# Editing an antibody Fv against fumarase D

The target is fumarase D from Enterobacterales: MDYEAEAERRYQEMCRIVGDAVFVLTSERYETKRVAIADVLRTELAKGIEKWDEEQLQCMELAVRILEE

The starting Fv, numbered sequentially along each chain: VH: QVQLVQSGAEVKKPGASVKVSCKGSGYPFRFFFIHWVRQAPGQRLEWIGEILPLINLVKYNQKFKGRVTLTVDISASTAYMELSSLRSEDTAVYYCARDKTVAGIVIDIWGQGTLVTVSS VL: DVVMTQSPLSLPVTPGEPASISCRSSQSLLDSNGYNYLNWYLQKPGQSPQLLIYGASNRASGVPDRFSGSGSGTDFTLKISRVEAEDVGVYYCMQSSEYPLTFGQGTKVEIK

Co-folded model of the target and the binder:
Amino acid sequence: MDYEAEAERRYQEMCRIVGDAVFVLTSERYETKRVAIADVLRTELAKGIEKWDEEQLQCMELAVRILEE
Amino acid sequence: QVQLVQSGAEVKKPGASVKVSCKGSGYPFRFFFIHWVRQAPGQRLEWIGEILPLINLVKYNQKFKGRVTLTVDISASTAYMELSSLRSEDTAVYYCARDKTVAGIVIDIWGQGTLVTVSS
Amino acid sequence: DVVMTQSPLSLPVTPGEPASISCRSSQSLLDSNGYNYLNWYLQKPGQSPQLLIYGASNRASGVPDRFSGSGSGTDFTLKISRVEAEDVGVYYCMQSSEYPLTFGQGTKVEIK
Repeated sequence: MDYEAEAERRYQEMCRIVGDAVFVLTSERYETKRVAIADVLRTELAKGIEKWDEEQLQCMELAVRILEE
Repeated sequence: QVQLVQSGAEVKKPGASVKVSCKGSGYPFRFFFIHWVRQAPGQRLEWIGEILPLINLVKYNQKFKGRVTLTVDISASTAYMELSSLRSEDTAVYYCARDKTVAGIVIDIWGQGTLVTVSS
Repeated sequence: DVVMTQSPLSLPVTPGEPASISCRSSQSLLDSNGYNYLNWYLQKPGQSPQLLIYGASNRASGVPDRFSGSGSGTDFTLKISRVEAEDVGVYYCMQSSEYPLTFGQGTKVEIK
């Protein structure tokens, strides 16, 4: 029943995570390329459950798989 | 709770096509890759391909050389695998399976399987 | 394609005794963060496969602790500390380091 709302919330979370990565690259004066964004996310993924909950990790993993296509 | 339910067994002649459905429930369907894997009698599992419903992102095992098409209907929470130009060696149980998408590709939930028999 | 090779292919066991299954890959499954893209599945007779171990050594939810995975790079092992009757079936390793995803031949565990 609530899976449409869950899906929208997860999409917004994924977009926020990618947006934060873009701002990290911008603040460090790197070019904002798909590979660079994925690299930022992979660094966060490596921090694991100690920093991120399972949903956030899934959002990051999904974004990385999309960006590296 | 998390469940993948597949369409029923099919009997086909060589040269025909088959389309297997896989309905997901109990989770936000569009955010998880669905993989398709088959198992011919007495053989190892063979990966066919994957689809991410969110953006219709597909990747295929090159072995199938354009004979397979993966699609989704997000509003029905259903994935489909169509295999064309069927041969007798395509006789197998076809599985859909969900990728947990945490810690890499981790296929954690499998459908019940769909037997496709190709015979003249 | 990454070739996955299991041994033994048939493993008759006595209930209560340990079992060990080997899986080797034709190339390393280890990433730069120390993670191994190696999963183990059990397919019980007449059933779909079920996940046992992911990342070489992590038990999936609901999997008894008598199952353990070890190994790294190209050599991996699944151990069952004390085999129970419900553990019969075919065990598969699978690599997810590179496309296409590939499985081992399977190891049939049965009670003798």

All structures and binding outcomes here are computed predictions, not assay results.

## Heavy K59Y + G104N

Should heavy K59Y + G104N bind worse than the parent sequence (the best so far, initially the starting Fv)?

Result: Yes, it is predicted to bind worse. Heavy Lys59 forms a salt bridge with target Glu69, and the heavy Gly104 backbone hydrogen-bonds to target Glu61. Tyrosine cannot supply that positive charge, but the design has no reliable pose, and either edit could be responsible.

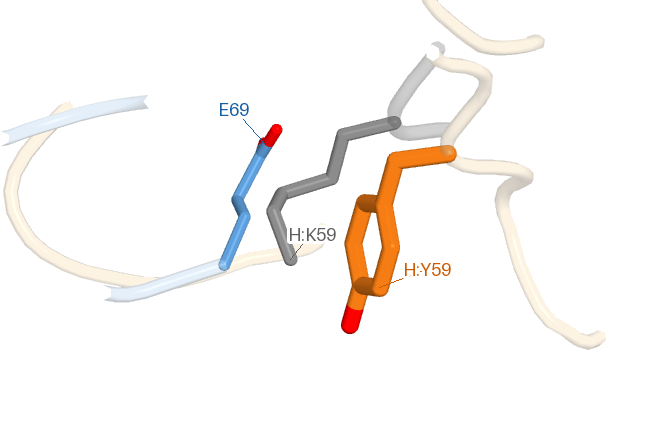
Heavy K59Y beside target Glu69, with the old side chain gray, the new one orange and the target blue. These views use one predicted model apiece and draw its polar contacts as dashes; the description keeps to bonds found in a majority of the models.

## Heavy F32L

Would heavy F32L raise or lower binding?

Result: Neither; predicted binding is about the same. Heavy Phe32, in CDR-H1, only grazes target Arg10 and Gln58, so the ring seems dispensable. Leucine makes no lasting contact, and heavy Gly104 loses its bond to target Glu61 at no evident cost.

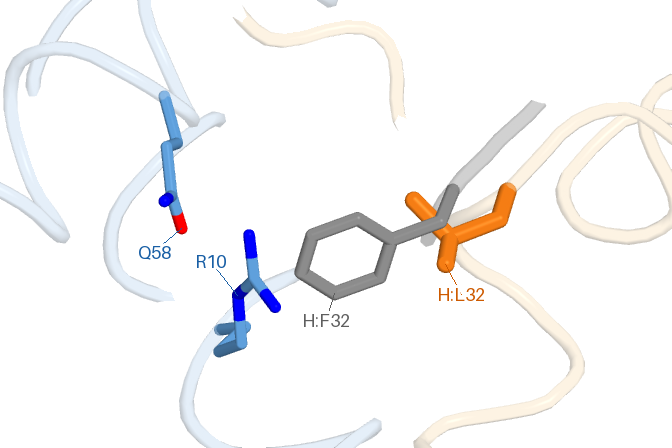
Heavy F32L with target Arg10 and Gln58.

## Heavy P28V + V102I

Is heavy P28V + V102I likely to strengthen binding?

Result: No, it is predicted to be neutral. Heavy Val28 keeps proline's contacts with target Glu6 and Ala7 but loses Arg10. In CDR-H3, the longer Ile102 retains target Gln58 and reaches Glu54. These changes may cancel, or both may be minor.

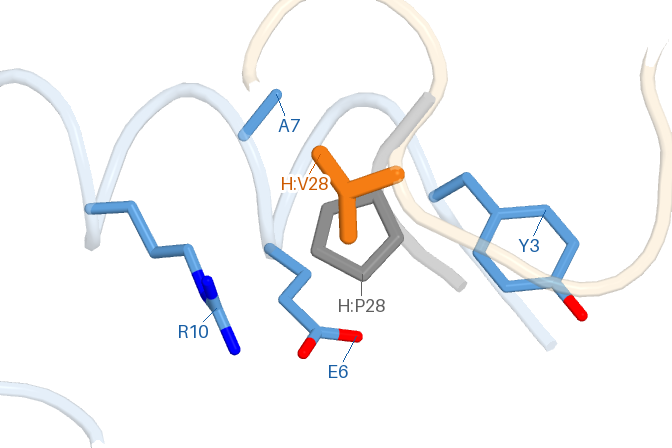
Heavy P28V with target Tyr3, Glu6, Ala7 and Arg10.

## Heavy P28R + E50V

Does heavy P28R + E50V still hold the target as well?

Result: No, it is predicted to hold less well. Heavy Pro28 lies against target Arg10, which could repel an arginine, while valine removes the charge that pairs heavy Glu50 with target Arg65. Either could matter, and the modelled pose is too uncertain to tell.

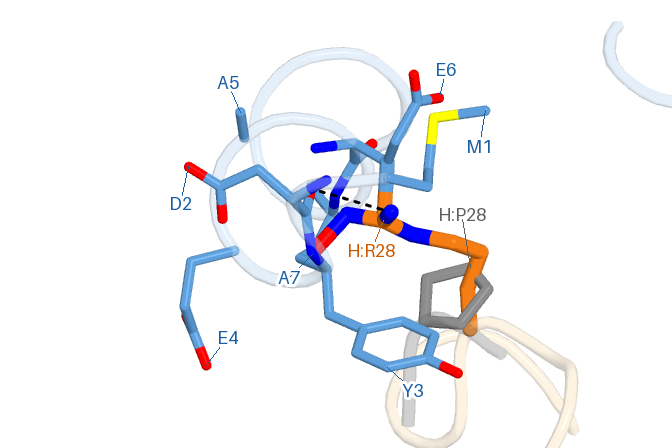
Heavy P28R with target residues Met1 through Ala7.

## Heavy G26F + G104N

Should heavy G26F + G104N bind worse than the parent sequence?

Result: No, the prediction is about the same. Heavy residue 26 bonds to target Tyr3 through its backbone, whether glycine or phenylalanine. Heavy Asn104 merely brushes target Arg65, heavy Ala103 takes over the bond to target Glu61, and heavy Glu50 comes near the like-charged target Glu69. Tolerance of G104N here hints that K59Y causes the earlier loss.

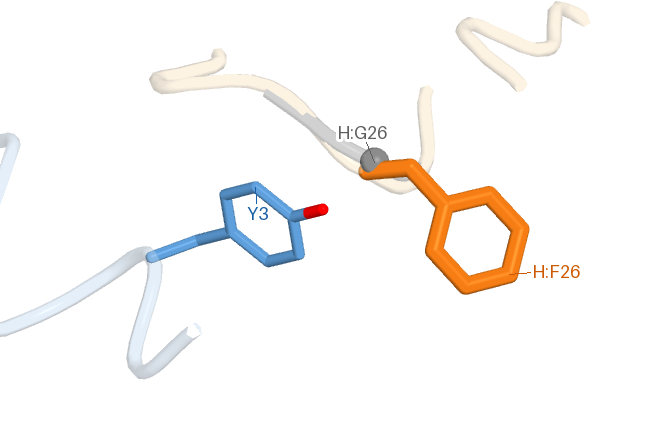
Heavy G26F with target Tyr3, the old binder overlaid on the new pose.

## Heavy I55T + I105V

Would heavy I55T + I105V raise or lower binding?

Result: Neither; binding is expected to stay level. Heavy Thr55, in CDR-H2, rests on target Ile66 as isoleucine does, perhaps through its methyl group. The shorter heavy Val105 loses most of the contact with target Arg65, and heavy Gly104 releases target Glu61, both apparently tolerable.

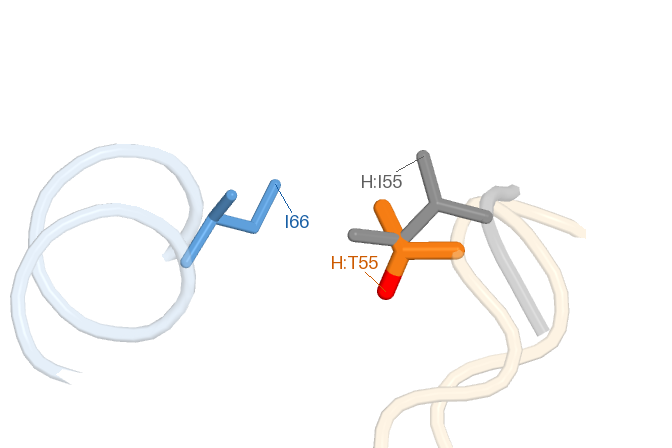
Heavy I55T with target Ile66.

## Heavy Y27H

Is heavy Y27H likely to strengthen binding?

Result: No, the computed effect is neutral. Either ring only skims target Tyr3, so this CDR-H1 side chain probably contributes little directly.

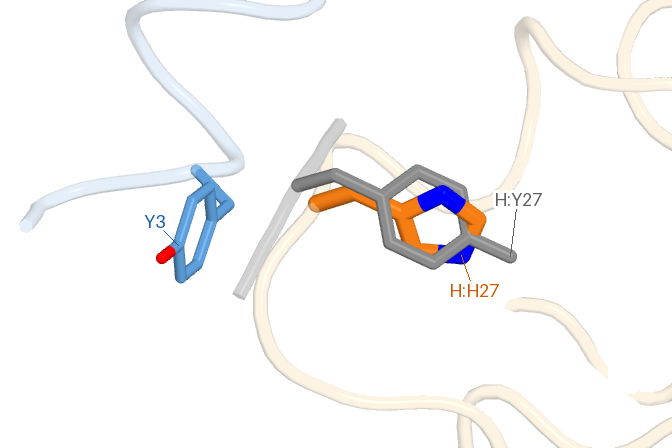
Heavy Y27H with target Tyr3.

## Heavy Y27L + T101N

Does heavy Y27L + T101N hold on as well as before?

Result: Yes, about as well in the prediction. Heavy Leu27 stays at the fringe of target Tyr3. Heavy Thr101 nestles against target Gln58, Glu61 and Leu62, whereas the more polar asparagine touches and hydrogen-bonds to target Arg65. Heavy Ala103 gains a backbone bond to target Glu61, so polar contacts may offset lost packing.

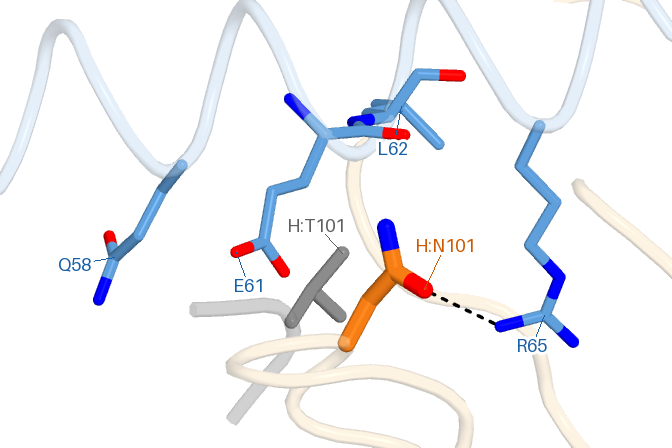
Heavy T101N with target Gln58, Glu61, Leu62 and Arg65.

## Heavy R30T

Should heavy R30T bind worse than the parent sequence, still the starting Fv?

Result: No, it is predicted to bind better, and becomes the parent sequence. Heavy Arg30 leans on target Ala7 and forms a salt bridge with target Glu8; threonine hardly reaches Ala7. Elsewhere, heavy Val102 gains contact with target Glu54. The local contacts do not explain the gain, though a salt bridge may not repay the cost of ordering and desolvating a long arginine.

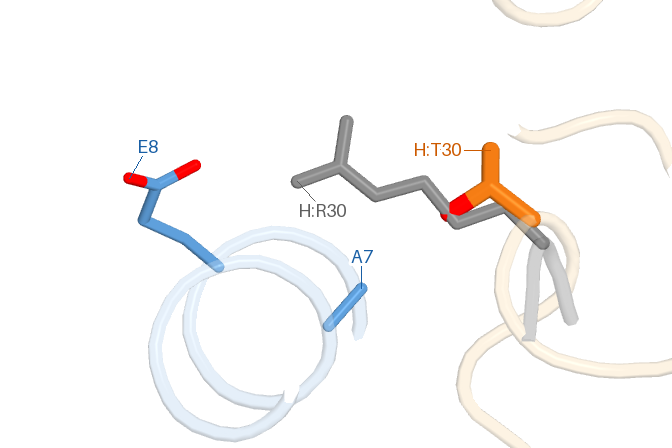
Heavy R30T with target Ala7 and Glu8.

## Heavy P28I

Relative to the new parent sequence, would heavy P28I raise or lower binding?

Result: Neither, by prediction, so proline stays. Isoleucine, also nonpolar, covers the same target Glu6, Ala7 and Arg10. Heavy Ala103 gains a backbone bond to target Glu61, possibly compensating as heavy Phe31 lets go of target Met14 and Gln58.

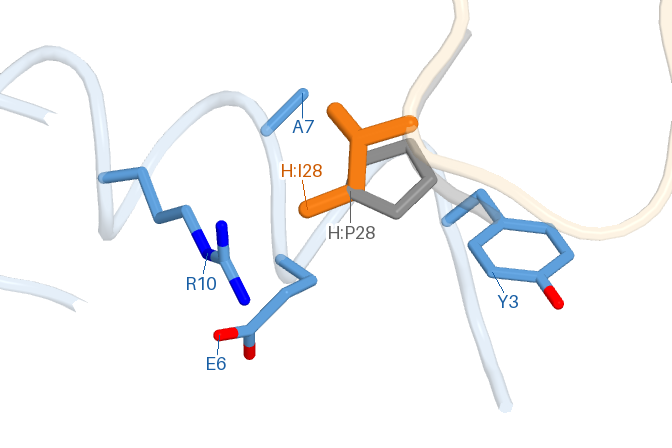
Heavy P28I with target Tyr3, Glu6, Ala7 and Arg10.

## Heavy F31L

Is heavy F31L likely to strengthen binding?

Result: Yes, predicted binding improves, and the edit is kept. Heavy Phe31 contacts target Arg10, Tyr11, Met14, Gln58, Cys59 and Leu62, with a backbone bond to Gln58. Leucine touches only target Ala7, Arg10 and Leu62, and heavy Pro28, Phe32 and Phe33 also lose some packing. However, heavy Val102 and Ala103 gain backbone bonds to target Arg65 and Glu61, respectively. A smaller hydrophobic side chain may let CDR-H3 settle better against the target helix.

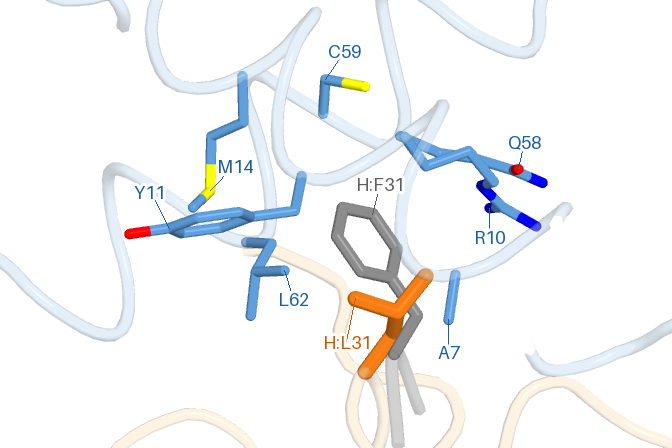
Heavy F31L with target Ala7, Arg10, Tyr11, Met14, Gln58, Cys59 and Leu62.

## Heavy I107L + light S97L

Does heavy I107L + light S97L still hold the target as well?

Result: Yes, modelled binding is similar, and the parent sequence stands. Neither CDR3 position steadily touches the target, before or after. Heavy Val102 trades its backbone bond to target Arg65 for contact with target Gln58, seemingly an even exchange.

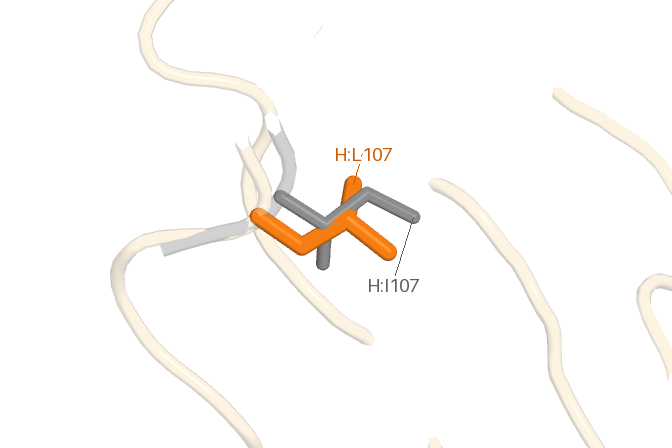
Heavy I107L, with no target residue near enough to draw.

## Heavy D99K

Should heavy D99K bind worse than the parent sequence?

Result: Yes, it is predicted to bind far worse. Heavy Asp99, in CDR-H3, forms a salt bridge with target Arg65. Lysine reverses the charge, probably turning attraction into repulsion, and no dependable pose emerges.

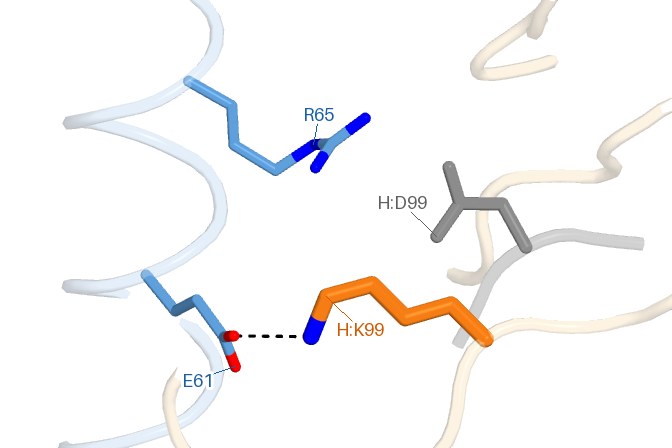
Heavy D99K with target Glu61 and Arg65.

## Heavy H35F + I107L

Would heavy H35F + I107L raise or lower binding?

Result: Raise it, by prediction, and both edits are kept. Heavy His35 just reaches target Arg65, while neither Phe35 nor residue 107, old or new, has lasting target contact. The effect is probably indirect, perhaps through repacking beneath the loops. Heavy Phe33 regains target Leu62, and target Gln58 gains a bond to the heavy Lys100 backbone and contact with heavy Thr101. Heavy Glu50 no longer crowds the like-charged target Glu69, although heavy Ala103 loses its bond to target Glu61. Neither edit is tried alone, so the credit belongs to the pair.

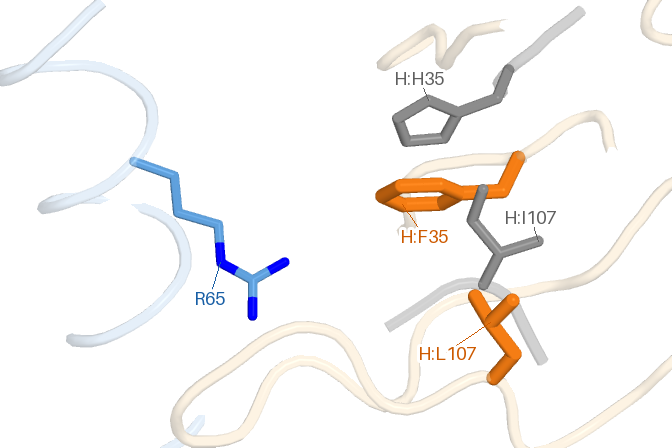
Heavy H35F + I107L with target Arg65.

## Heavy V102K + I105D

Is heavy V102K + I105D likely to strengthen binding?

Result: No, it is predicted to weaken it greatly. Heavy Val102 bonds through its backbone to target Arg65, which heavy Ile105 lightly touches. Charging these nonpolar positions may distort CDR-H3 or make it costly to desolvate, but without a trustworthy pose the cause remains open.

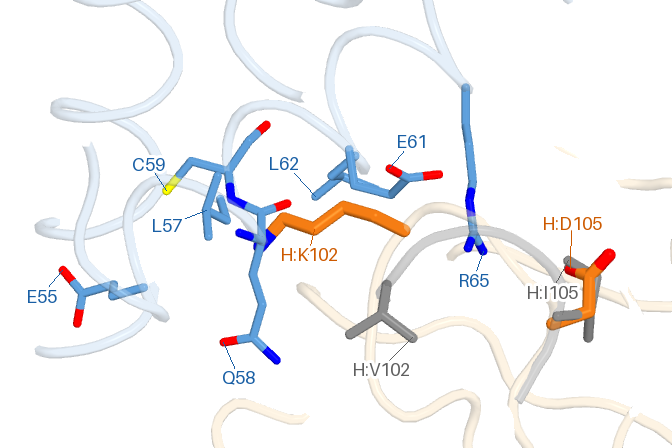
Heavy V102K + I105D overlaid on the parent pose, with target residues including Gln58, Glu61, Leu62 and Arg65.

## What this target wants from a binder

The best design carries heavy R30T + F31L + H35F + I107L and is predicted to bind far better than the start, with a confidently modelled interface.

Its sequence: VH: QVQLVQSGAEVKKPGASVKVSCKGSGYPFTLFFIFWVRQAPGQRLEWIGEILPLINLVKYNQKFKGRVTLTVDISASTAYMELSSLRSEDTAVYYCARDKTVAGIVLDIWGQGTLVTVSS VL: DVVMTQSPLSLPVTPGEPASISCRSSQSLLDSNGYNYLNWYLQKPGQSPQLLIYGASNRASGVPDRFSGSGSGTDFTLKISRVEAEDVGVYYCMQSSEYPLTFGQGTKVEIK

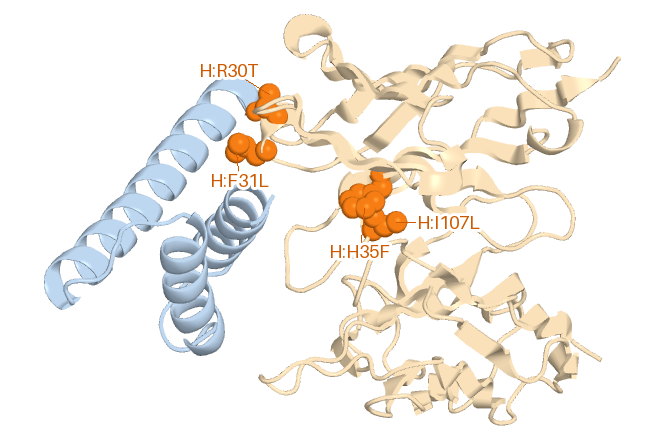
The final complex, with the target pale blue, the binder pale orange and side chains differing from the start as orange spheres.

The predictions favor a largely nonpolar heavy-chain surface across the target's helices: Pro28 and Leu31 against target Ala7 and Arg10, Leu54 against target Tyr11, and Leu31, Phe33, Leu52 and Ile55 over the patch formed by target Leu62 and Ile66. They also favor threonine over arginine at heavy 30, and heavy Phe35 together with Leu107.

CDR-H3 supplies the main polar contacts. Target Arg65 pairs with acidic heavy Asp99 and bonds to the backbones of heavy Val102 and Gly104, while basic heavy Lys100 pairs with target Glu54.

Heavy 26, 27, 32 and 55 tolerate the edits tried, as does 28 when kept nonpolar. Above all, the predictions disfavor lysine at heavy 99 and charging heavy 102 and 105 together. The pairs heavy K59Y + G104N and heavy P28R + E50V are also best avoided.